Scientist: Which surface of the target, a BMC domain-containing protein from Acetomicrobium, does this nanobody cover?

The target sequence is MALQWELIIAPSVSCKRIIKNRIRRGISSKEDQELLDSVKWGAVLILQGMVAQTIAAVDIATDIASVEAFEVMGNCPQHMPAVAIVGAVAEVERALEALKGGGKLQ

The starting nanobody is ELQLVESGGGLVQAGGSLTVSCAASGFTLSDNTMHWSRQAPGKERELVATIGAFGYIGYADTVKGRFTISRDNAKNTLYLQMNSLKPEDTAMYYCAREEADPDGNLYWGQGTQVTVSG

Co-folded model of the target and the binder:
């Protein structure tokens, strides 16, 4: 059961706004809000799938590359979480390639 | 050492086409994430196009469908082909290498001027 994924290089203002708004709906700490406001949005890798696989992919991505991961909120409770992996383009690409190499992606 | 030299800028009529080039030395262009950005007078520099080390490509909305980023690895050269040019595309065009650091800092070239008349 591989994760669905989309890579967005140089996301548009509207794209970033939609993603950030969904992320903010799940953030309760001041530290995480400040992180979201300061992170570089060179690229965004969206992952979605089963909870365990999504969490494992976040761990791999944040271990391999200097990226931040945020849960993307807004769906009904079907337990198909979406995550945004955000950072500089080169770092997000490195994360994506590691996930592909580990057989995590569709 | 490390150097980025843009060329190919000039004056072009609206609706016309132009290709700008960025010759890289001191590093292998295809191993790096590369960008084209532009800056019009009195405005902030804006991203135009990106080609990643793994070949993923992105464009700013304002240039999608009109501009094409590419590279020639044998010549260690980055290109931006610009079609259907508009007066608002008038700017200094810069290539940049994304440094391998968490903040995605950029090493900039000197730029080449593109002026679209009409």
């Amino acid at each position: 059961m591989a994760l669905q994924w989309e890579l967005i290089i140089a996301p548009s203002v509207s794209c970033k706004r939609i993603i950030k708004n969904r992320i903010r709906r799940g953030i309760s700490s001041k530290e995480d809000q400040e992180l979201l406001d300061s992170v570089k949005w060179g690229a965004v890798l969206i992952l979605q799938g089963m909870v365990a696989q999504t969490i494992a992919a976040v761990d791999i991505a944040t271990d391999i590359a200097s990226v931040e991961a945020f849960e993307v909120m807004g769906n009904c409770p079907q337990h198909m979480p979406a995550v945004a992996i955000v950072g500089a383009v080169a770092e997000v690409e490195r994360a994506l390639e590691a996930l592909k190499g580990g057989g995590k992606l569709q | 050492e490390l150097q980025l030299v843009e060329s190919g800028g000039g004056l072009v009529q609206a609706g016309g086409s132009l290709t700008v080039s960025c010759a890289a030395s001191g590093f292998t262009l295809s191993d790096n994430t590369m960008h084209w950005s532009r800056q019009a007078p009195g405005k902030e520099r804006e991203l135009v196009a990106t080609i990643g080390a793994f070949g993923y490509i992105g464009y700013a909305d304002t240039v999608k469908g009109r501009f094409t980023i590419s590279r020639d690895n044998a010549k260690n050269t980055l290109y931006l082909q610009m079609n259907s040019l508009k007066p608002e595309d008038t700017a200094m065009y810069y290539c940049a290498r994304e440094e391998a650091d968490p903040d995605g800092n950029l090493y900039w070239g000197q730029g080449t001027q593109v002026t679209v008349s009409g």

Colleague: It covers a helical face that includes target V89, A90, E93 and L96, plus L7 and I9 on a nearby strand. Numbering is sequential along each chain, with no antibody scheme. Nothing here comes from an assay: a model predicts every structure and every effect on binding. Each mutant is built on and compared with the template, meaning the best design so far.

Scientist: What does A53D+Y56L do in the binder's CDR2?

Colleague: A53 makes a backbone hydrogen bond to target E93. Y56 lies against target L7, E93 and L96 and hydrogen-bonds to E97 and K100. With both replaced, the modelled interaction gets much weaker, and no reliable pose emerges. Aspartate may repel E93, and leucine cannot make tyrosine's side-chain hydrogen bonds, but their effects aren't separated.

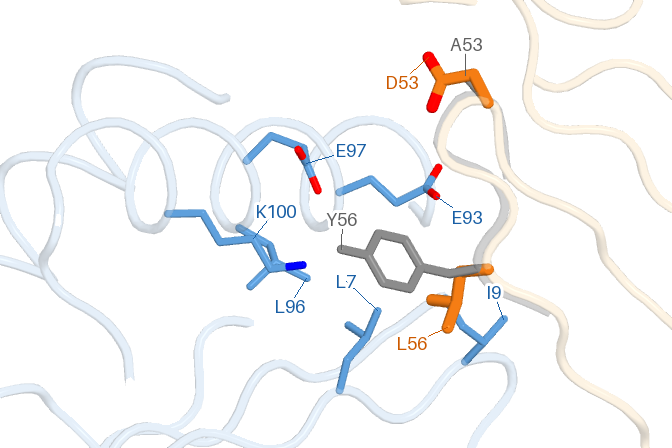
A53D+Y56L overlaid on the earlier pose near target L7, E93, L96, E97 and K100, with old side chains gray, new ones orange and target residues blue. Only one of the repeated predictions is pictured each time, with dashes for its possible hydrogen bonds; the text counts only contacts that most of the models share.

Scientist: What about G52L+N105K?

Colleague: Binder G52 grazes target E93, while N105 in CDR3 has no lasting contact. The pair is expected to reduce affinity sharply. The mutant cannot be placed with confidence, so no contacts show which substitution is responsible.

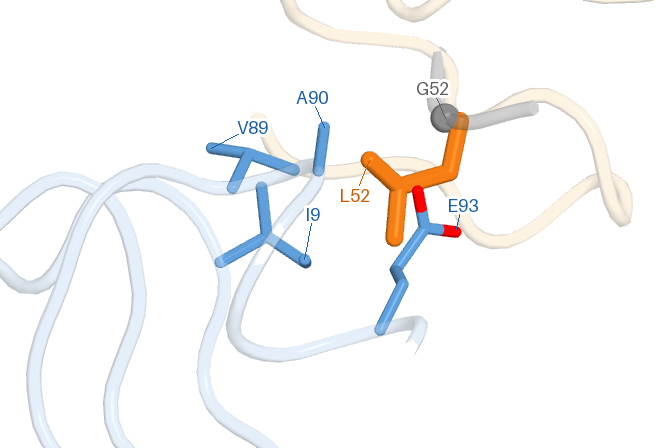
G52L overlaid on the earlier pose, beside target I9, V89, A90 and E93.

Scientist: In CDR1, T33 rests against target V89. What happens with T33V?

Colleague: The modelled interaction gets much stronger, and this becomes the template. Valine contacts both V89 and A90 of the target, although binder L47 leaves target A10 and binder F54 loses its backbone hydrogen bond to target E93. Exchanging a hydroxyl for a methyl keeps the size and branching, and probably suits this nonpolar patch better.

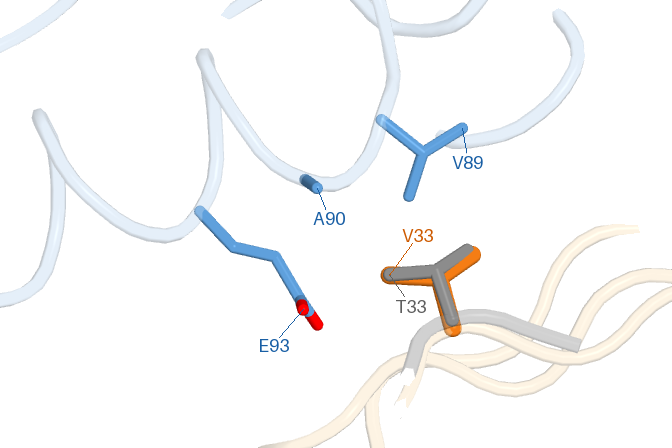
T33V beside target V89, A90 and E93.

Scientist: And V33M, replacing that valine against target V89 and A90?

Colleague: That is expected to reduce affinity greatly, and it leaves no dependable pose. Methionine is also nonpolar, so shape seems to matter: its longer chain may not fit.

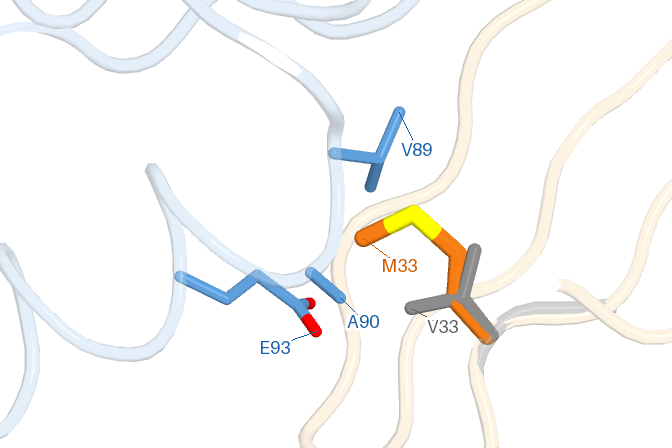
V33M overlaid on the earlier pose, near target V89, A90 and E93.

Scientist: How does T50A+G52I fare in CDR2?

Colleague: Binder T50 sits against target I9 and V89, and G52 only brushes target E93. The modelled interaction gets weaker. I52 now meets target I9 and E93, but A50 hardly reaches I9. Binder Y56 loses its packing against those same two residues, while F54 shifts toward target L96 and K100. Losing threonine's packing may outweigh the added bulk, or isoleucine may disturb the loop.

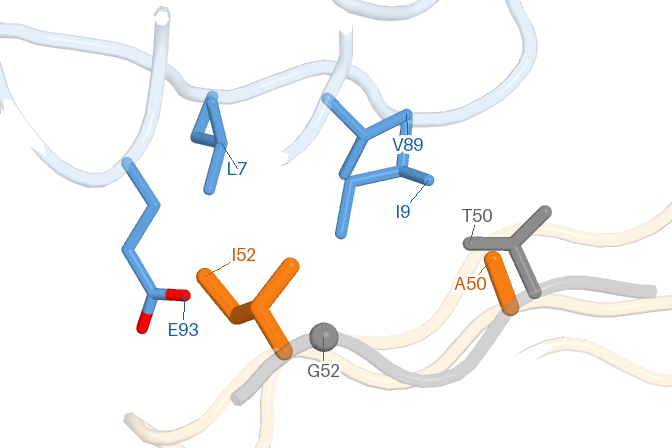
T50A+G52I with target L7, I9, V89 and E93.

Scientist: What of G52L+A100L? G52 skims target E93, and A100 in CDR3 has no stable partner.

Colleague: The pair is expected to enhance affinity, and both enter the template. L52 nestles against target I9, V89 and E93, and L100 against A90, E91 and R94. Binder F54 regains its backbone bond to target E93, and Y56 trades target I9 and E93 for W5. Both leucines plausibly fill empty space, though neither is isolated. G52L also appears in the earlier mutant with N105K and T33, so its effect has to be read with the residues accompanying it.

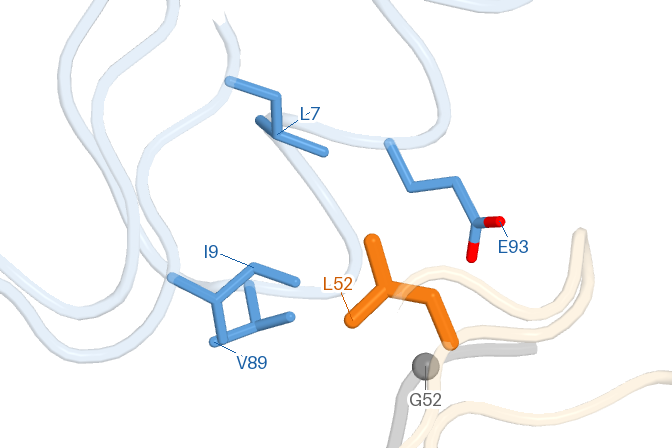
G52L among target L7, I9, V89 and E93.

Scientist: What follows from F54G+D101G?

Colleague: Binder F54 leans on target E97 and bonds through its backbone to E93, while binder D101 has a backbone hydrogen bond to target E91. Here the modelled interaction gets stronger, so the template takes both glycines. Both bonds survive, although binder L100 loses target E91 and R94. Removing a negative charge near E91 may help, as may glycine's freedom to adopt unusual backbone angles.

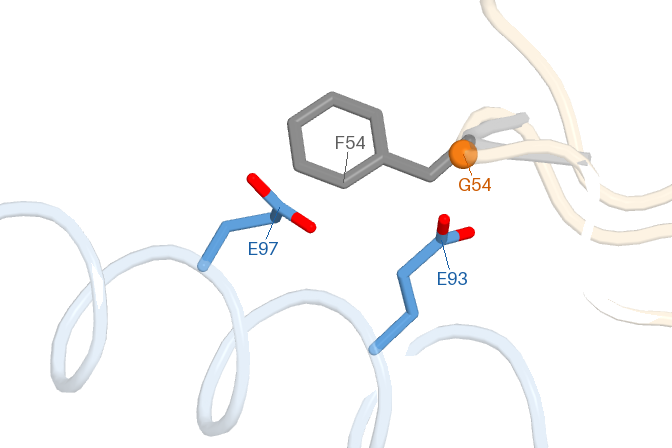
F54G beside target E93 and E97.

Scientist: And L29V+D103S?

Colleague: Binder L29 makes no persistent contact, and D103 has a backbone hydrogen bond to target K40. Predicted affinity is about the same, so the template stays. V29 also lacks a partner, and S103 only grazes target K40 and A88, suggesting that the bond contributes little.

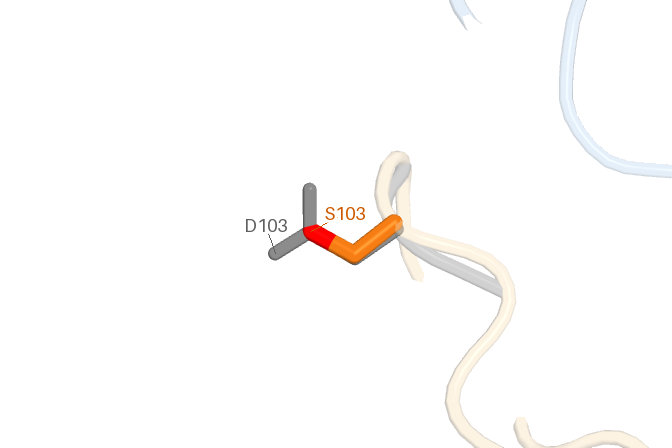
D103S, with no target residue near enough to draw.

Scientist: What does A53Y+Y56D do?

Colleague: Binder A53 has its backbone bond to target E93, and Y56 now lies against target W5, L7 and L96 while hydrogen-bonding to K100. This mutant is expected to reduce affinity. Y53 keeps the bond and adds packing against target E93 and E97, but D56 retains only L7. The likely cost is putting a short, charged group where a ring covers nonpolar surface, though Y53 may share the blame.

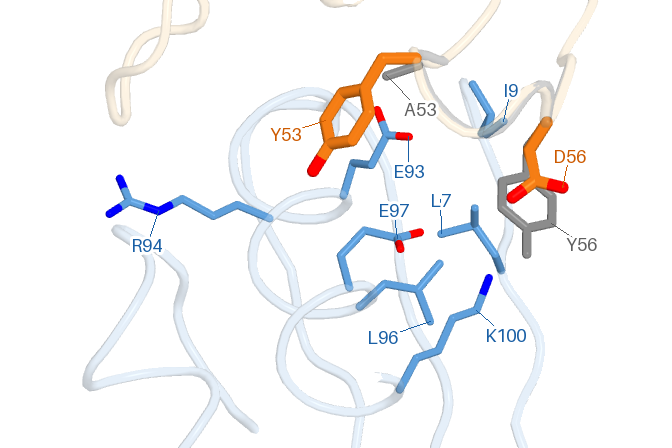
A53Y+Y56D near target L7, E93, L96, E97 and K100.

Scientist: Binder L100 touches target A90, and D103 bonds to target K40. What about L100P+D103N?

Colleague: The modelled interaction hardly changes. P100 just brushes target E91 and R94, and N103 does likewise with K40 and A88. Neither original side chain appears essential in this template.

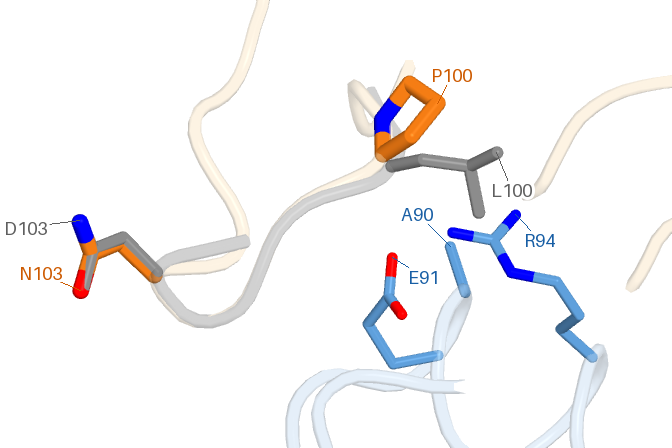
L100P+D103N with target A90, E91 and R94.

Scientist: And L100H alone, at that contact with target A90?

Colleague: Expected affinity stays level, and leucine remains. Histidine lies against target A90 and R94 and hydrogen-bonds to E91 and R94. Those bonds may merely repay the cost of taking polar groups out of water.

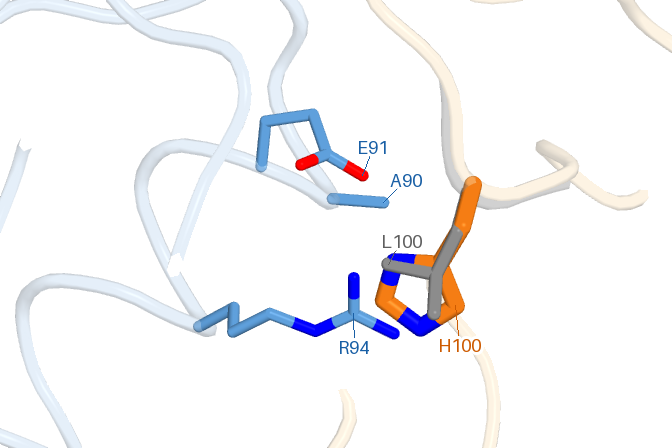
L100H beside target A90, E91 and R94.

Scientist: How about I57T+D103S?

Colleague: Binder I57 skims target I9, and D103 has its bond to target K40. The predicted strength is much the same. T57 still skims I9, S103 lightly touches target K40 and A88, and binder H35 gains contact with target V89. Both substituted positions seem peripheral.

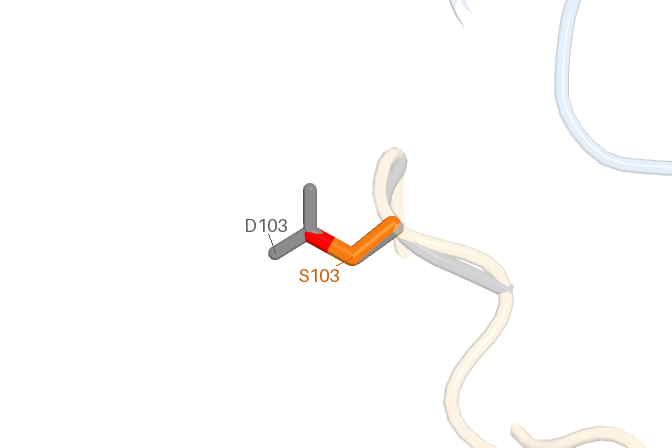
D103S in the I57T+D103S mutant, with no target residue within drawing range.

Scientist: What does D103S do by itself, given that backbone bond to target K40?

Colleague: It leaves the modelled interaction essentially unchanged. This time serine keeps the bond, so similar outcomes arise with and without it.

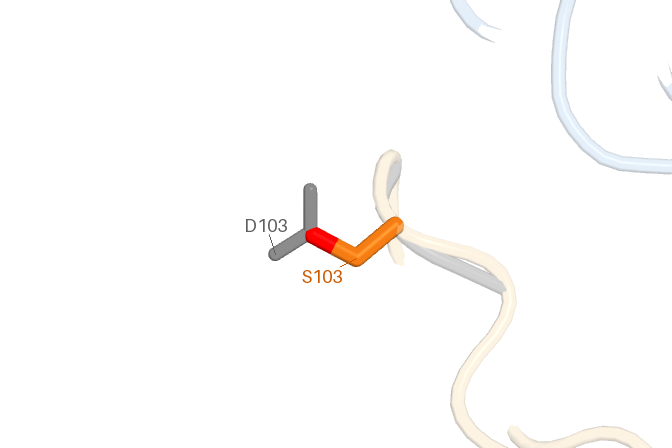
The single substitution D103S, with no target residue close enough to show.

Scientist: And L29V by itself, where leucine has no regular target contact?

Colleague: No real change in affinity is expected. Valine makes no lasting contact either, as fits a conservative swap outside the interface.

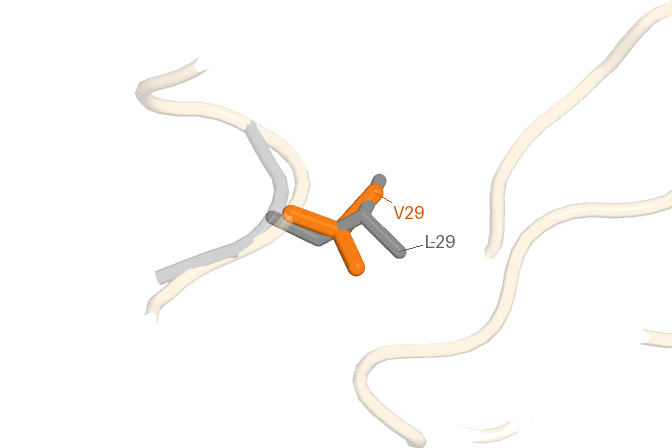
L29V, with no target residue near enough to appear.

Scientist: What about D103N alone, again at the bond to target K40?

Colleague: The modelled interaction holds steady. Asparagine only brushes target K40 and A88, so the negative charge here seems dispensable. The template keeps D103.

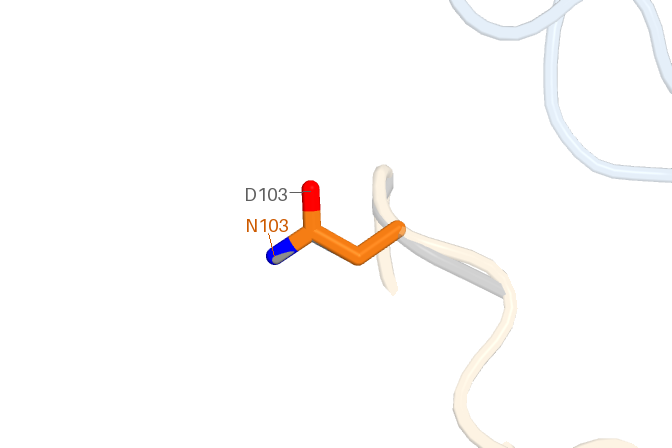
D103N, with no target residue close enough to include.

Scientist: What happens with P102H+G104Y?

Colleague: Binder P102 rests on target S66, and G104 grazes target K40 and A88. The modelled interaction gets much weaker. H102 scarcely reaches S66, although Y104 settles against A88 and binder H35 and L100 gain target V89 and E91, respectively. Proline's rigidity and glycine's flexibility may shape CDR3 in a way that added contacts cannot replace, but either substitution could be responsible.

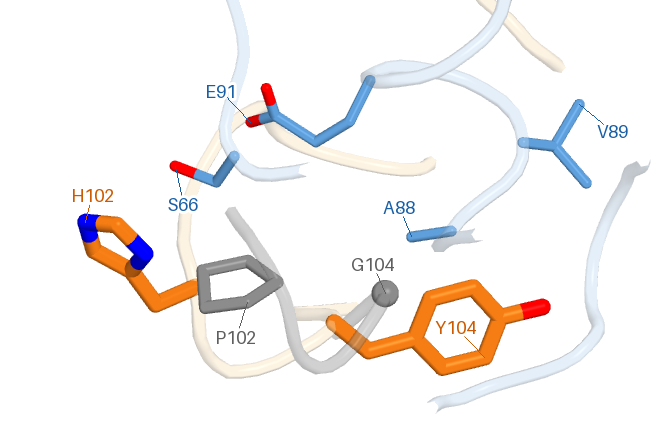
P102H+G104Y near target S66, A88, V89 and E91.

Scientist: Which design comes out best overall?

Colleague: The one carrying T33V+G52L+F54G+A100L+D101G. Its modelled interaction is much stronger than the starting nanobody's, and its interface is predicted with confidence.

Its sequence is ELQLVESGGGLVQAGGSLTVSCAASGFTLSDNVMHWSRQAPGKERELVATILAGGYIGYADTVKGRFTISRDNAKNTLYLQMNSLKPEDTAMYYCAREELGPDGNLYWGQGTQVTVSG

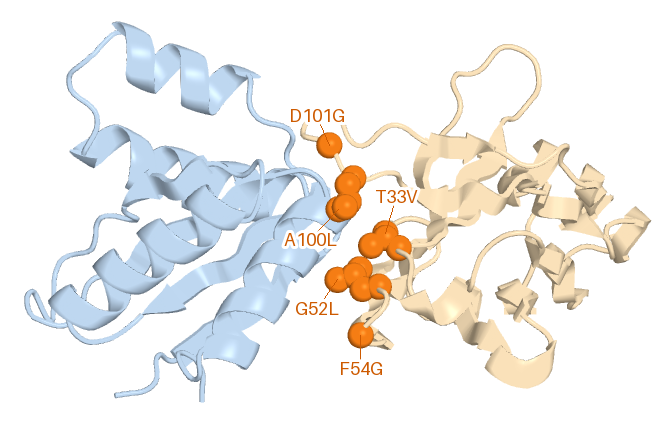
The whole final complex, with the target pale blue, the binder pale orange and side chains that differ from the start as orange spheres.

Scientist: So what does this target want from a binder?

Colleague: The predictions favor closely fitted nonpolar cover over target I9, V89 and A90. The clearest evidence is for a small, branched valine at binder position 33. Around it, binder T50 and L52 cover target I9, and binder E98, which is never varied, hydrogen-bonds to the backbone of target V89 and A90. The aromatic binder Y56 spans target W5, L7 and L96 and bonds to K100.

The target's acidic E93 and E91 are met through backbone hydrogen bonds at binder A53, G54 and G101, where small, uncharged residues suffice. Binder positions 29, 57, 100 and 103 tolerate the substitutions tried, without gain.

The predictions disfavor methionine at binder position 33. On the less certain evidence of paired substitutions, they also argue against trimming T50, replacing Y56 while enlarging A53, introducing lysine at 105, and putting bulky rings in place of P102 and G104. Throughout, they favor a side chain's fit over the number of contacts it adds.